A phenylalanine on one of the target's helices sits amid the site studied here, with nonpolar neighbors and acidic residues nearby. The target is a bacterial HicB-like antitoxin, and the binder is a nanobody. All structures and binding effects are computed and would need testing at the bench.

Target: MVASDKSYPRLTFTVQIFREGKLFVAYNPELDVSSCGSTLEKAKINIQDAIRGFLKSATKMGTLGGILEEAGYLYRRNHWVDPELVALDRMSVSV

Starting nanobody: EVQLVESGGGLVQTGGSLRLSCTASGSISSFFLMGWYRQVPGTQYELVAGIYRSGRIDYEDSVKGRFTISRDNAKNTLYLQMNSLKPEDTGMYYCAGLGPSSLEPSWGQGTQVTVSS

Computed backbone of the complex, before any changes:
């Protein structure tokens, strides 16, 4: 077995982080995964770990492909292509 | 922390039918995937039928047309209707669920299905 190779895809994902009280809450919309931390840096690390764990579980269940397709990833020419993120905006309206 | 409990397994003759049920201790609508897996001793688990949060369904080729997966979110229950059973369908059947916030899948204890000639 080649020790440096893993069968897991390398994925790019979106992270949205909001402050909620004394915590930073990180959310990934592609997989609907969330995590939190006491600092911004910890929240970033924690959401990465959570996504890695989720994908590892999906792999063990033999459903990684189906899960990624449900999340909007596409399998093309032997690799996964991210959902097309075209904009992130903060907008206002008067009510 | 969602617990899954299977029922409905048993002994049936070739050509018979069984309905498996999997009752969850919590809401199943939050699972990204729920499915039925089977294992013949000494082999890996294989997905027999899966239903995704969107309602998309996958079946293993050998059961397509004979097995039907369904869910009832109000009862937190997943079903597998197994018709036209064959001896090759014999095995331990497990209910499993994977949610977006779970690092580990939830698995039931399994229910034995035995199809006699």
């Amino acid at each position: 077995m080649v020790a440096s190779d893993k069968s897991y895809p390398r994925l790019t994902f979106t992270v949205q982080i909001f402050r909620e009280g004394k915590l930073f809450v990180a959310y990934n919309p592609e997989l609907d995964v969330s995590s939190c931390g006491s600092t911004l840096e910890k929240a970033k690390i924690n959401i990465q770990d959570a996504i890695r764990g989720f994908l590892k579980s999906a792999t063990k269940m033999g459903t990684l492909g189906g899960i990624l397709e449900e999340a909007g990833y596409l399998y093309r020419r032997n690799h996964w292509v991210d959902p097309e993120l075209v904009a992130l905006d903060r907008m206002s309206v008067s009510v | 922390e969602v617990q899954l409990v299977e029922s409905g397994g048993g002994l049936v003759q070739t050509g018979g039918s069984l309905r498996l049920s999997c009752t969850a201790s919590g809401s199943i609508s939050s699972f990204f995937l729920m499915g039925w897996y089977r294992q013949v001793p000494g082999t890996q688990y294989e997905l027999v039928a899966g239903i995704y949060r969107s309602g998309r369904i996958d079946y293993e080729d050998s059961v397509k047309g004979r097995f039907t997966i369904s869910r009832d979110n109000a009862k937190n229950t997943l079903y597998l209707q197994m018709n036209s059973l064959k001896p090759e369908d014999t095995g331990m059947y497990y209910c499993a669920g994977l949610g977006p916030s779970s690092l580990e899948p939830s698995w039931g204890q399994g229910t034995q299905v035995t199809v006699s000639s």

Numbering is sequential along each chain, not by an antibody scheme. Mutated residues always belong to the nanobody, and their contact partners to the target. The starting design is the first running best.

## Mutant 1

In CDR2, Tyr52 rests against Gly66, Ile67 and Glu70, while Arg53 forms a salt bridge with Asp32. What does Y52R/R53I do?

Prediction: A large loss, with no reliable binding pose. Removing both an aromatic surface and a charge pair probably undermines the loop's hold.

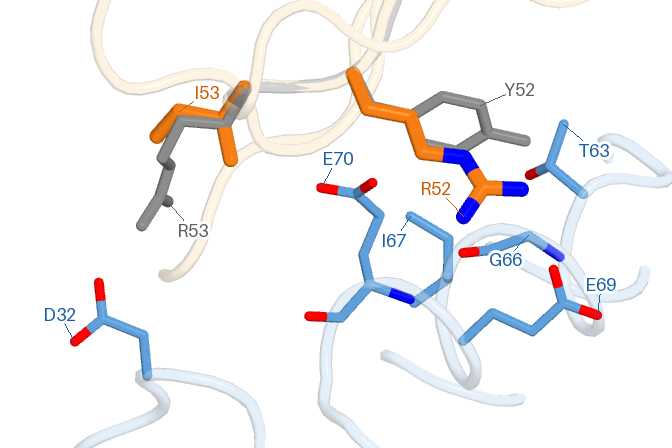
Y52R/R53I overlaid on the earlier pose near Asp32, Ile67 and Glu70, with old side chains gray, new ones orange and target residues blue. The close-ups each come from a single predicted structure, whose polar contacts are dashed; the text goes by what most predictions agree on, which may be fewer bonds.

## Mutant 2

Arg56 of CDR2 pairs with Glu70 and hydrogen-bonds to the Gly66 backbone; Pro100 of CDR3 touches Asp32. How does R56G/P100L fare?

Prediction: The modelled interface deteriorates. Leu100 additionally reaches Val33, but Gly56 only grazes Glu70. The extra packing apparently cannot replace arginine's polar bonds.

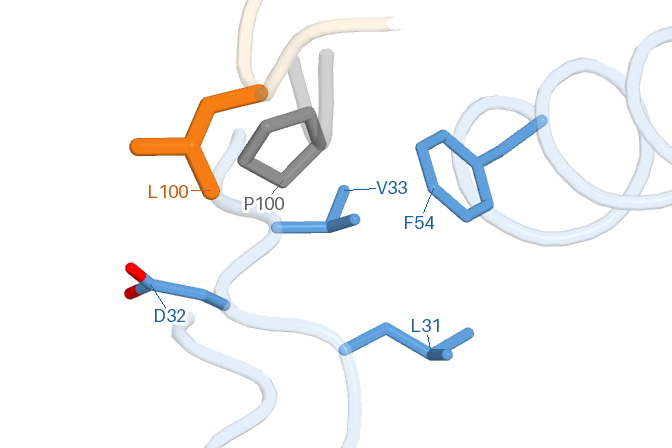
P100L beside target Leu31, Asp32, Val33 and Phe54.

## Mutant 3

Leu33 of CDR1 touches Thr63, and Leu98 of CDR3 covers Phe54, Ser57, Ala58 and Met61. What follows from L33M/L98Y?

Prediction: Essentially no change. Met33 keeps Thr63, and Tyr98 retains most of the packing while hydrogen-bonding to Thr63. Contacts lost by nanobody Phe32 and Arg56 may offset that bond.

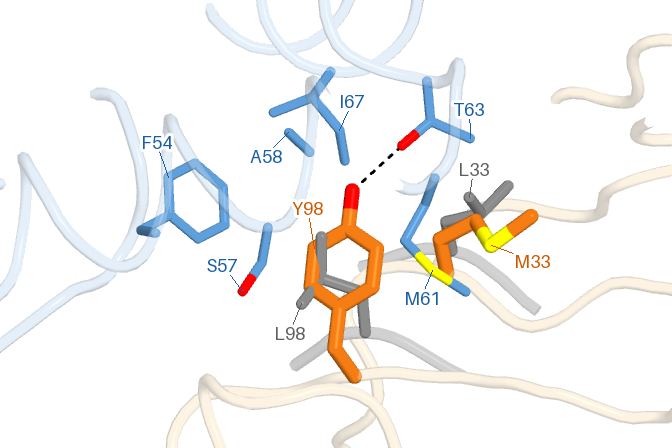
L33M/L98Y among target Phe54, Met61 and Thr63.

## Mutant 4

Phe32 of CDR1 nestles among Leu31, Phe54, Ile67, Glu70 and Ala71. Ser54 of CDR2 hydrogen-bonds to Glu70, and Gly97 of CDR3 brushes Met61. What about F32V/S54N/G97D?

Prediction: Strongly unfavorable, without a dependable pose. Valine may underfill the ring's hydrophobic pocket, though either other mutation could contribute.

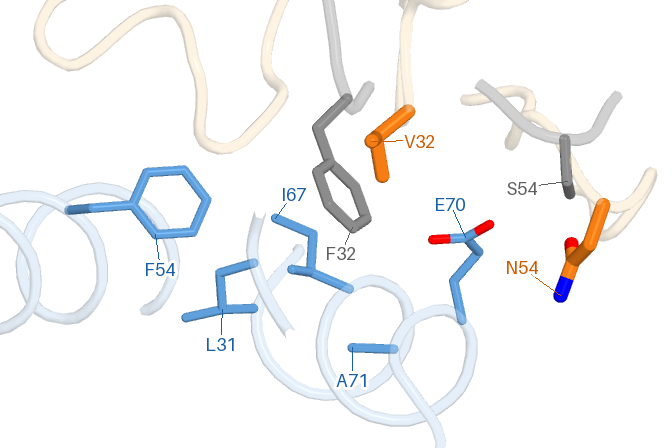
F32V/S54N near target Leu31, Phe54, Ile67 and Glu70.

## Mutant 5

S54D/L98S alters the serine bonded to Glu70 and the leucine lying between Phe54 and Met61. What happens?

Prediction: The modelled interface deteriorates sharply, and the pose is uncertain. Aspartate likely repels Glu70, while serine offers little nonpolar surface.

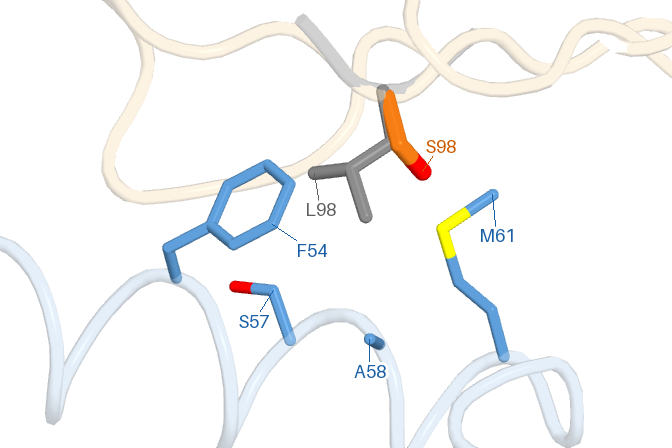
L98S overlaid on the earlier pose near target Phe54, Ala58 and Met61.

## Mutant 6

In CDR3, Pro100 meets Asp32, Ser102 skims Phe54, and Pro105 leans on Met61. What comes of P100I/S102V/P105N?

Prediction: A loss, with no trustworthy pose. Prolines restrict the backbone, so replacing both may loosen the loop.

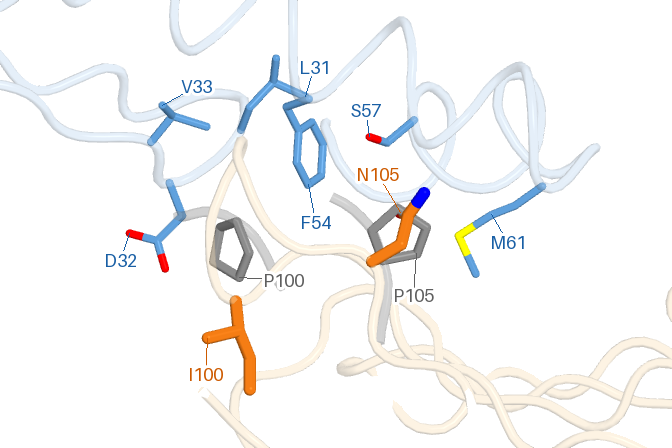
P100I/P105N overlaid on the earlier pose near target Asp32, Phe54 and Met61.

## Mutant 7

Ser54 bonds to Glu70, whereas Glu104 of CDR3 scarcely reaches Ser57. How does S54D/E104D compare?

Prediction: It is computed to be highly unfavorable, and no clear pose emerges. Since E104D is conservative and peripheral, placing a carboxylate beside Glu70 is the likelier cause.

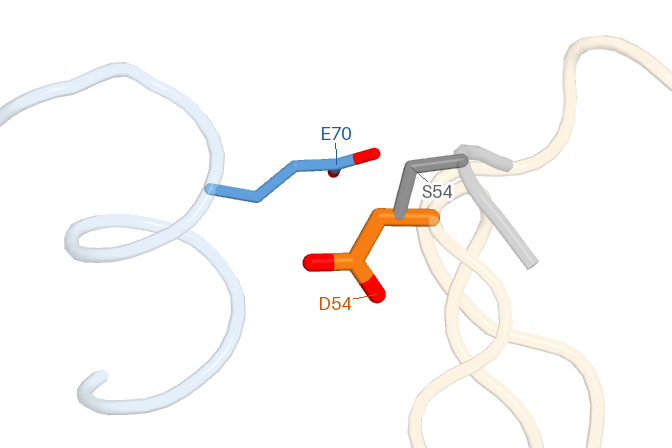
S54D beside target Glu70.

## Mutant 8

Phe32 occupies the pocket by Leu31 and Ile67, while CDR3's Gly99 and Ser102 only graze Phe54. What does F32H/G99R/S102Y do?

Prediction: Roughly neutral. His32 hydrogen-bonds to the Leu31 backbone but gives up Glu70 and Ala71; Arg99 and Tyr102 stay marginal. Nanobody Ser101 gains a bond to the target's Ser34 backbone while Arg56 loses its polar bonds, so gains and losses plausibly cancel.

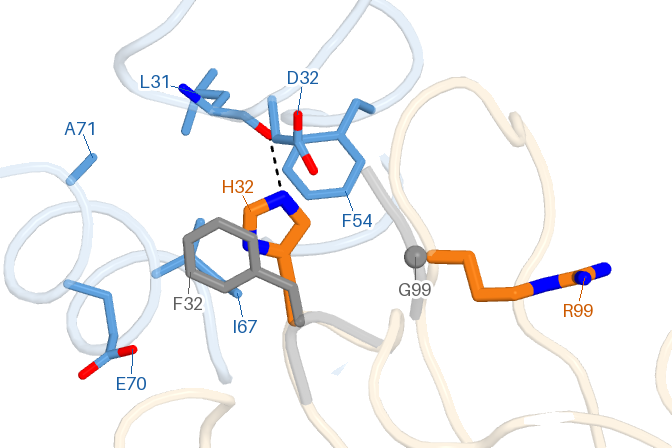
F32H/G99R near target Leu31, Phe54 and Ile67.

## Mutant 9

F32Y/G97S adds hydroxyls to the ring beside Leu31 and to the position brushing Met61. What is the effect?

Prediction: The modelled interface holds about level. Tyr32 hydrogen-bonds to the Leu31 and Asp32 backbones but leaves Glu70 and Ala71, and Ser97 remains peripheral. Polar bonding seems merely to substitute for packing. The starting design remains the running best.

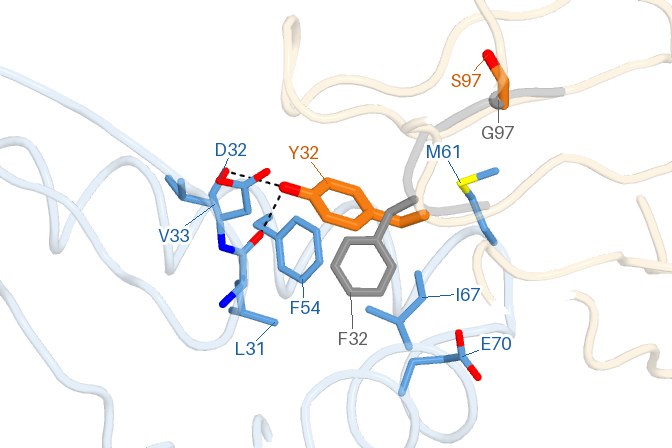
F32Y/G97S near target Leu31, Asp32, Phe54 and Met61.

## Mutant 10

Tyr52 lies against Ile67 and Leu98 against Phe54. Leu103 of CDR3 contacts Ala50 and Gly53, and its backbone bonds to Ser57. How does Y52F/L98Y/L103I fare?

Prediction: A large loss, with the pose unresolved. Tyr98 is tolerated in mutant 3, which casts suspicion on the missing hydroxyl at 52, the altered branching at 103, or the combination.

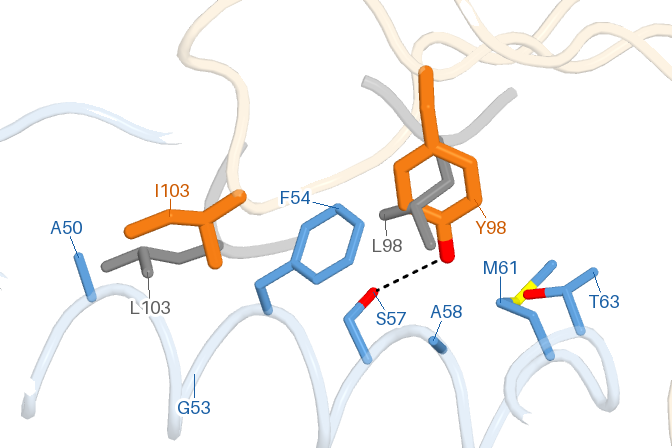
L98Y/L103I near target Ala50, Gly53, Phe54 and Met61.

## Mutant 11

Ser30 of CDR1 has no lasting contact, and Phe32 sits among Leu31, Phe54 and Ile67. What follows from S30R/F32W?

Prediction: The modelled interface improves greatly, making this the running best. Arg30 forms a salt bridge with Asp32 and hydrogen-bonds to its backbone. Trp32 keeps the ring's packing and adds a bond to the Leu31 backbone. Charge pairing without sacrificed packing may explain the gain, but neither mutation is tested alone.

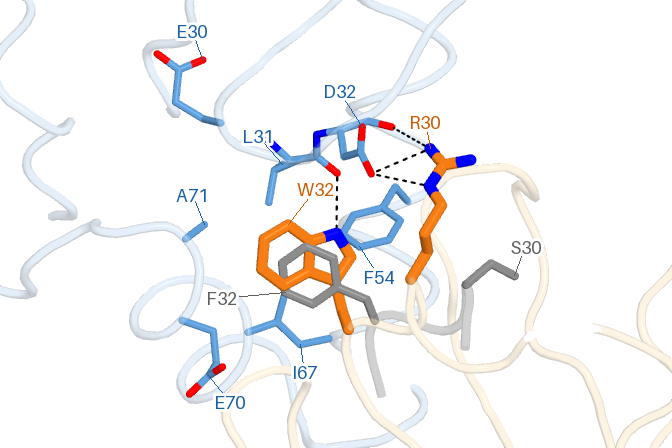
S30R/F32W near target Leu31, Asp32, Phe54 and Ile67.

## Mutant 12

Arg30 now pairs with Asp32, Tyr52 covers Gly66, Ile67 and Glu70, and Leu103 meets Ala50 and Ser57. What about R30N/Y52H/L103Y?

Prediction: Computed to be unfavorable. Tyr103 preserves leucine's contacts, but Asn30 disengages, His52 loses Ile67, and nanobody Arg56 loses its bonds to Gly66 and Glu70. Weaker anchoring by CDR1 and CDR2 is the probable cause.

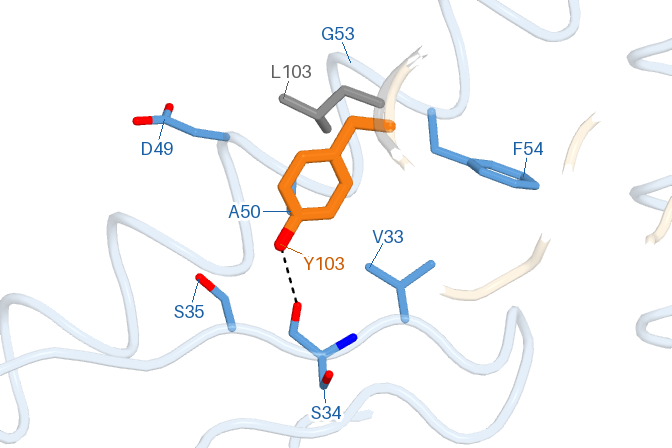
L103Y near target Val33, Ala50, Gly53 and Phe54.

## Mutant 13

Tyr52 rests on the helix bearing Glu70, which Ser54 now binds through both backbone and side chain. What does Y52W/S54T do?

Prediction: A steep loss, leaving no credible pose. Both replacements are bulkier and may crowd a close fit around Glu70.

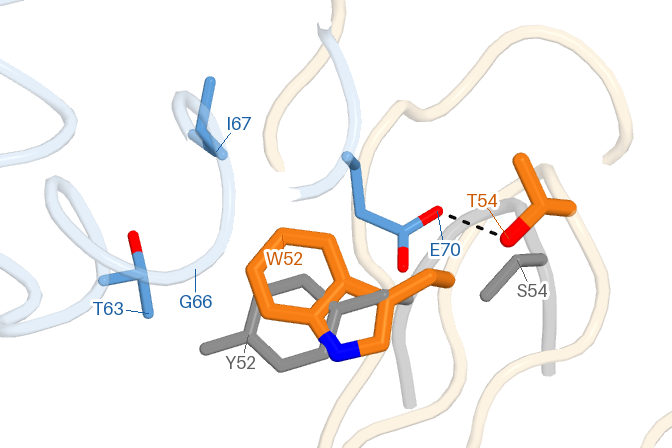
Y52W/S54T near target Gly66, Ile67 and Glu70.

## Mutant 14

Leu33 touches Thr63 and Ile67, Ser54 holds Glu70, and Leu98 spans Phe54 to Met61. How does L33I/S54D/L98G compare?

Prediction: The modelled interface deteriorates badly, with no settled pose. Charge repulsion at 54 and a cavity at 98 are plausible causes, obscuring any effect of Ile33.

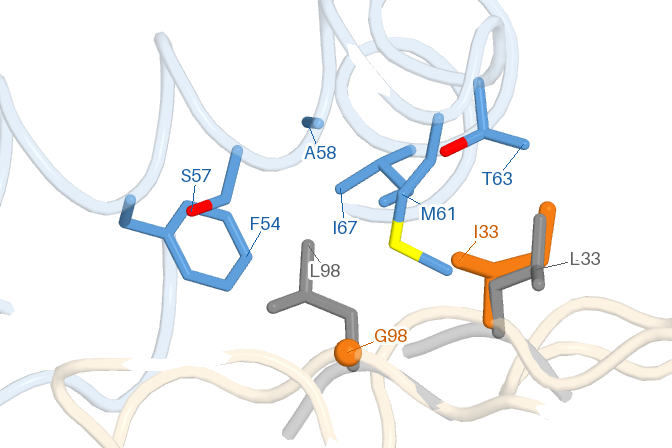
L33I/L98G overlaid on the earlier pose near target Phe54, Met61, Thr63 and Ile67.

## Mutant 15

Trp32 fills the pocket and bonds to the Leu31 backbone; Gly99 and Ser102 hardly meet Phe54. What comes of W32F/G99D/S102T?

Prediction: A gain, and this mutant becomes the running best. Phe32 keeps the packing without the hydrogen bond, Asp99 stays marginal, and Thr102 makes no lasting contact. Nanobody Pro100 now reaches target Phe54, but Arg30 loses its salt bridge. The contacts do not readily explain the improvement.

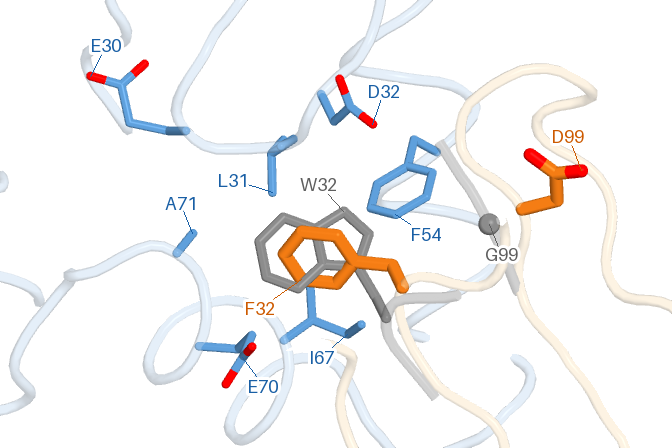
W32F/G99D near target Leu31, Asp32, Phe54 and Ile67.

## Mutant 16

Tyr52 contacts Gly66, Ile67 and Glu70, and Leu98 contacts Phe54, Ala58 and Met61. What happens with Y52H/L98P?

Prediction: Markedly unfavorable, with the pose in doubt. Histidine retains a pose in mutant 12, so proline may add damage by removing packing and distorting CDR3.

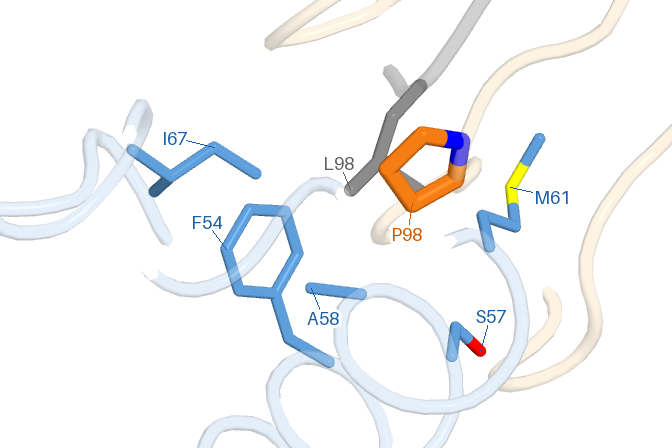
L98P near target Phe54, Ala58 and Met61.

## Mutant 17

Y52K/G97V changes the ring lying on Gly66 and Ile67 and the glycine skimming Met61. How does it fare?

Prediction: A large loss, without a convincing pose. Lysine could pair with Glu70 but lacks tyrosine's flat face, and valine may crowd the base of CDR3.

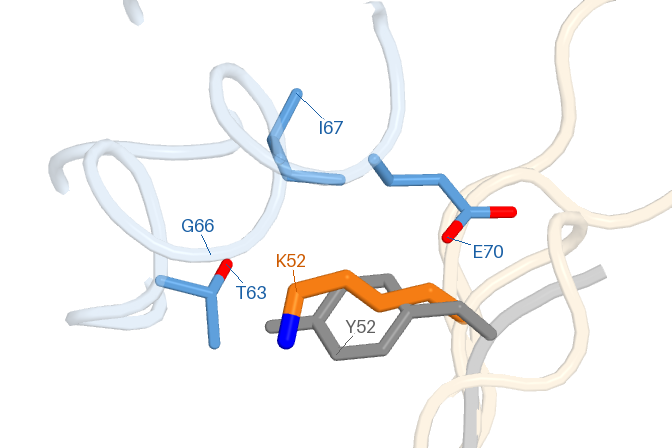
Y52K overlaid on the earlier pose near target Gly66, Ile67 and Glu70.

## What the target favors

Mutant 15 is the best overall, differing from the start by S30R/G99D/S102T. Its predicted gain over the start is large, and its modelled interface is moderately confident.

Final nanobody: EVQLVESGGGLVQTGGSLRLSCTASGSISRFFLMGWYRQVPGTQYELVAGIYRSGRIDYEDSVKGRFTISRDNAKNTLYLQMNSLKPEDTGMYYCAGLDPSTLEPSWGQGTQVTVSS

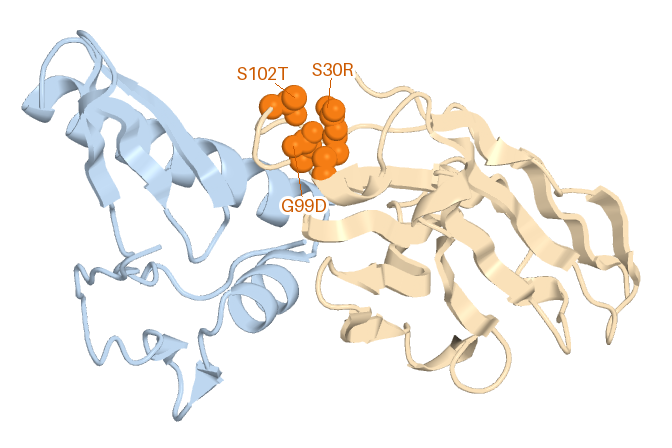
The final complex, with the target pale blue, the nanobody pale orange and side chains differing from the start as orange spheres.

The predictions favor an aromatic ring at nanobody position 32, against target Leu31, Phe54 and Ile67, and a large hydrophobic side chain at 98, between target Phe54 and Met61. The nanobody's framework Tyr37 and CDR3 Pro105 also hold Met61, while its Leu33, Pro100 and Leu103 extend the packing.

In CDR2, they favor keeping Tyr52 and the small, uncharged Ser54; every mutant replacing either fares worse, although always with other mutations present. Nanobody Arg53 complements target Asp32, and Arg56 complements Glu69 and Glu70. Arg30 is present in both improved designs, but its salt bridge does not persist, and positions 99 and 102 accept varied side chains.

The changes to avoid, on these predictions, are shrinking the side chains at 32 or 98, placing an acid at 54 beside target Glu70, and stripping away the CDR2 arginines or CDR3 prolines.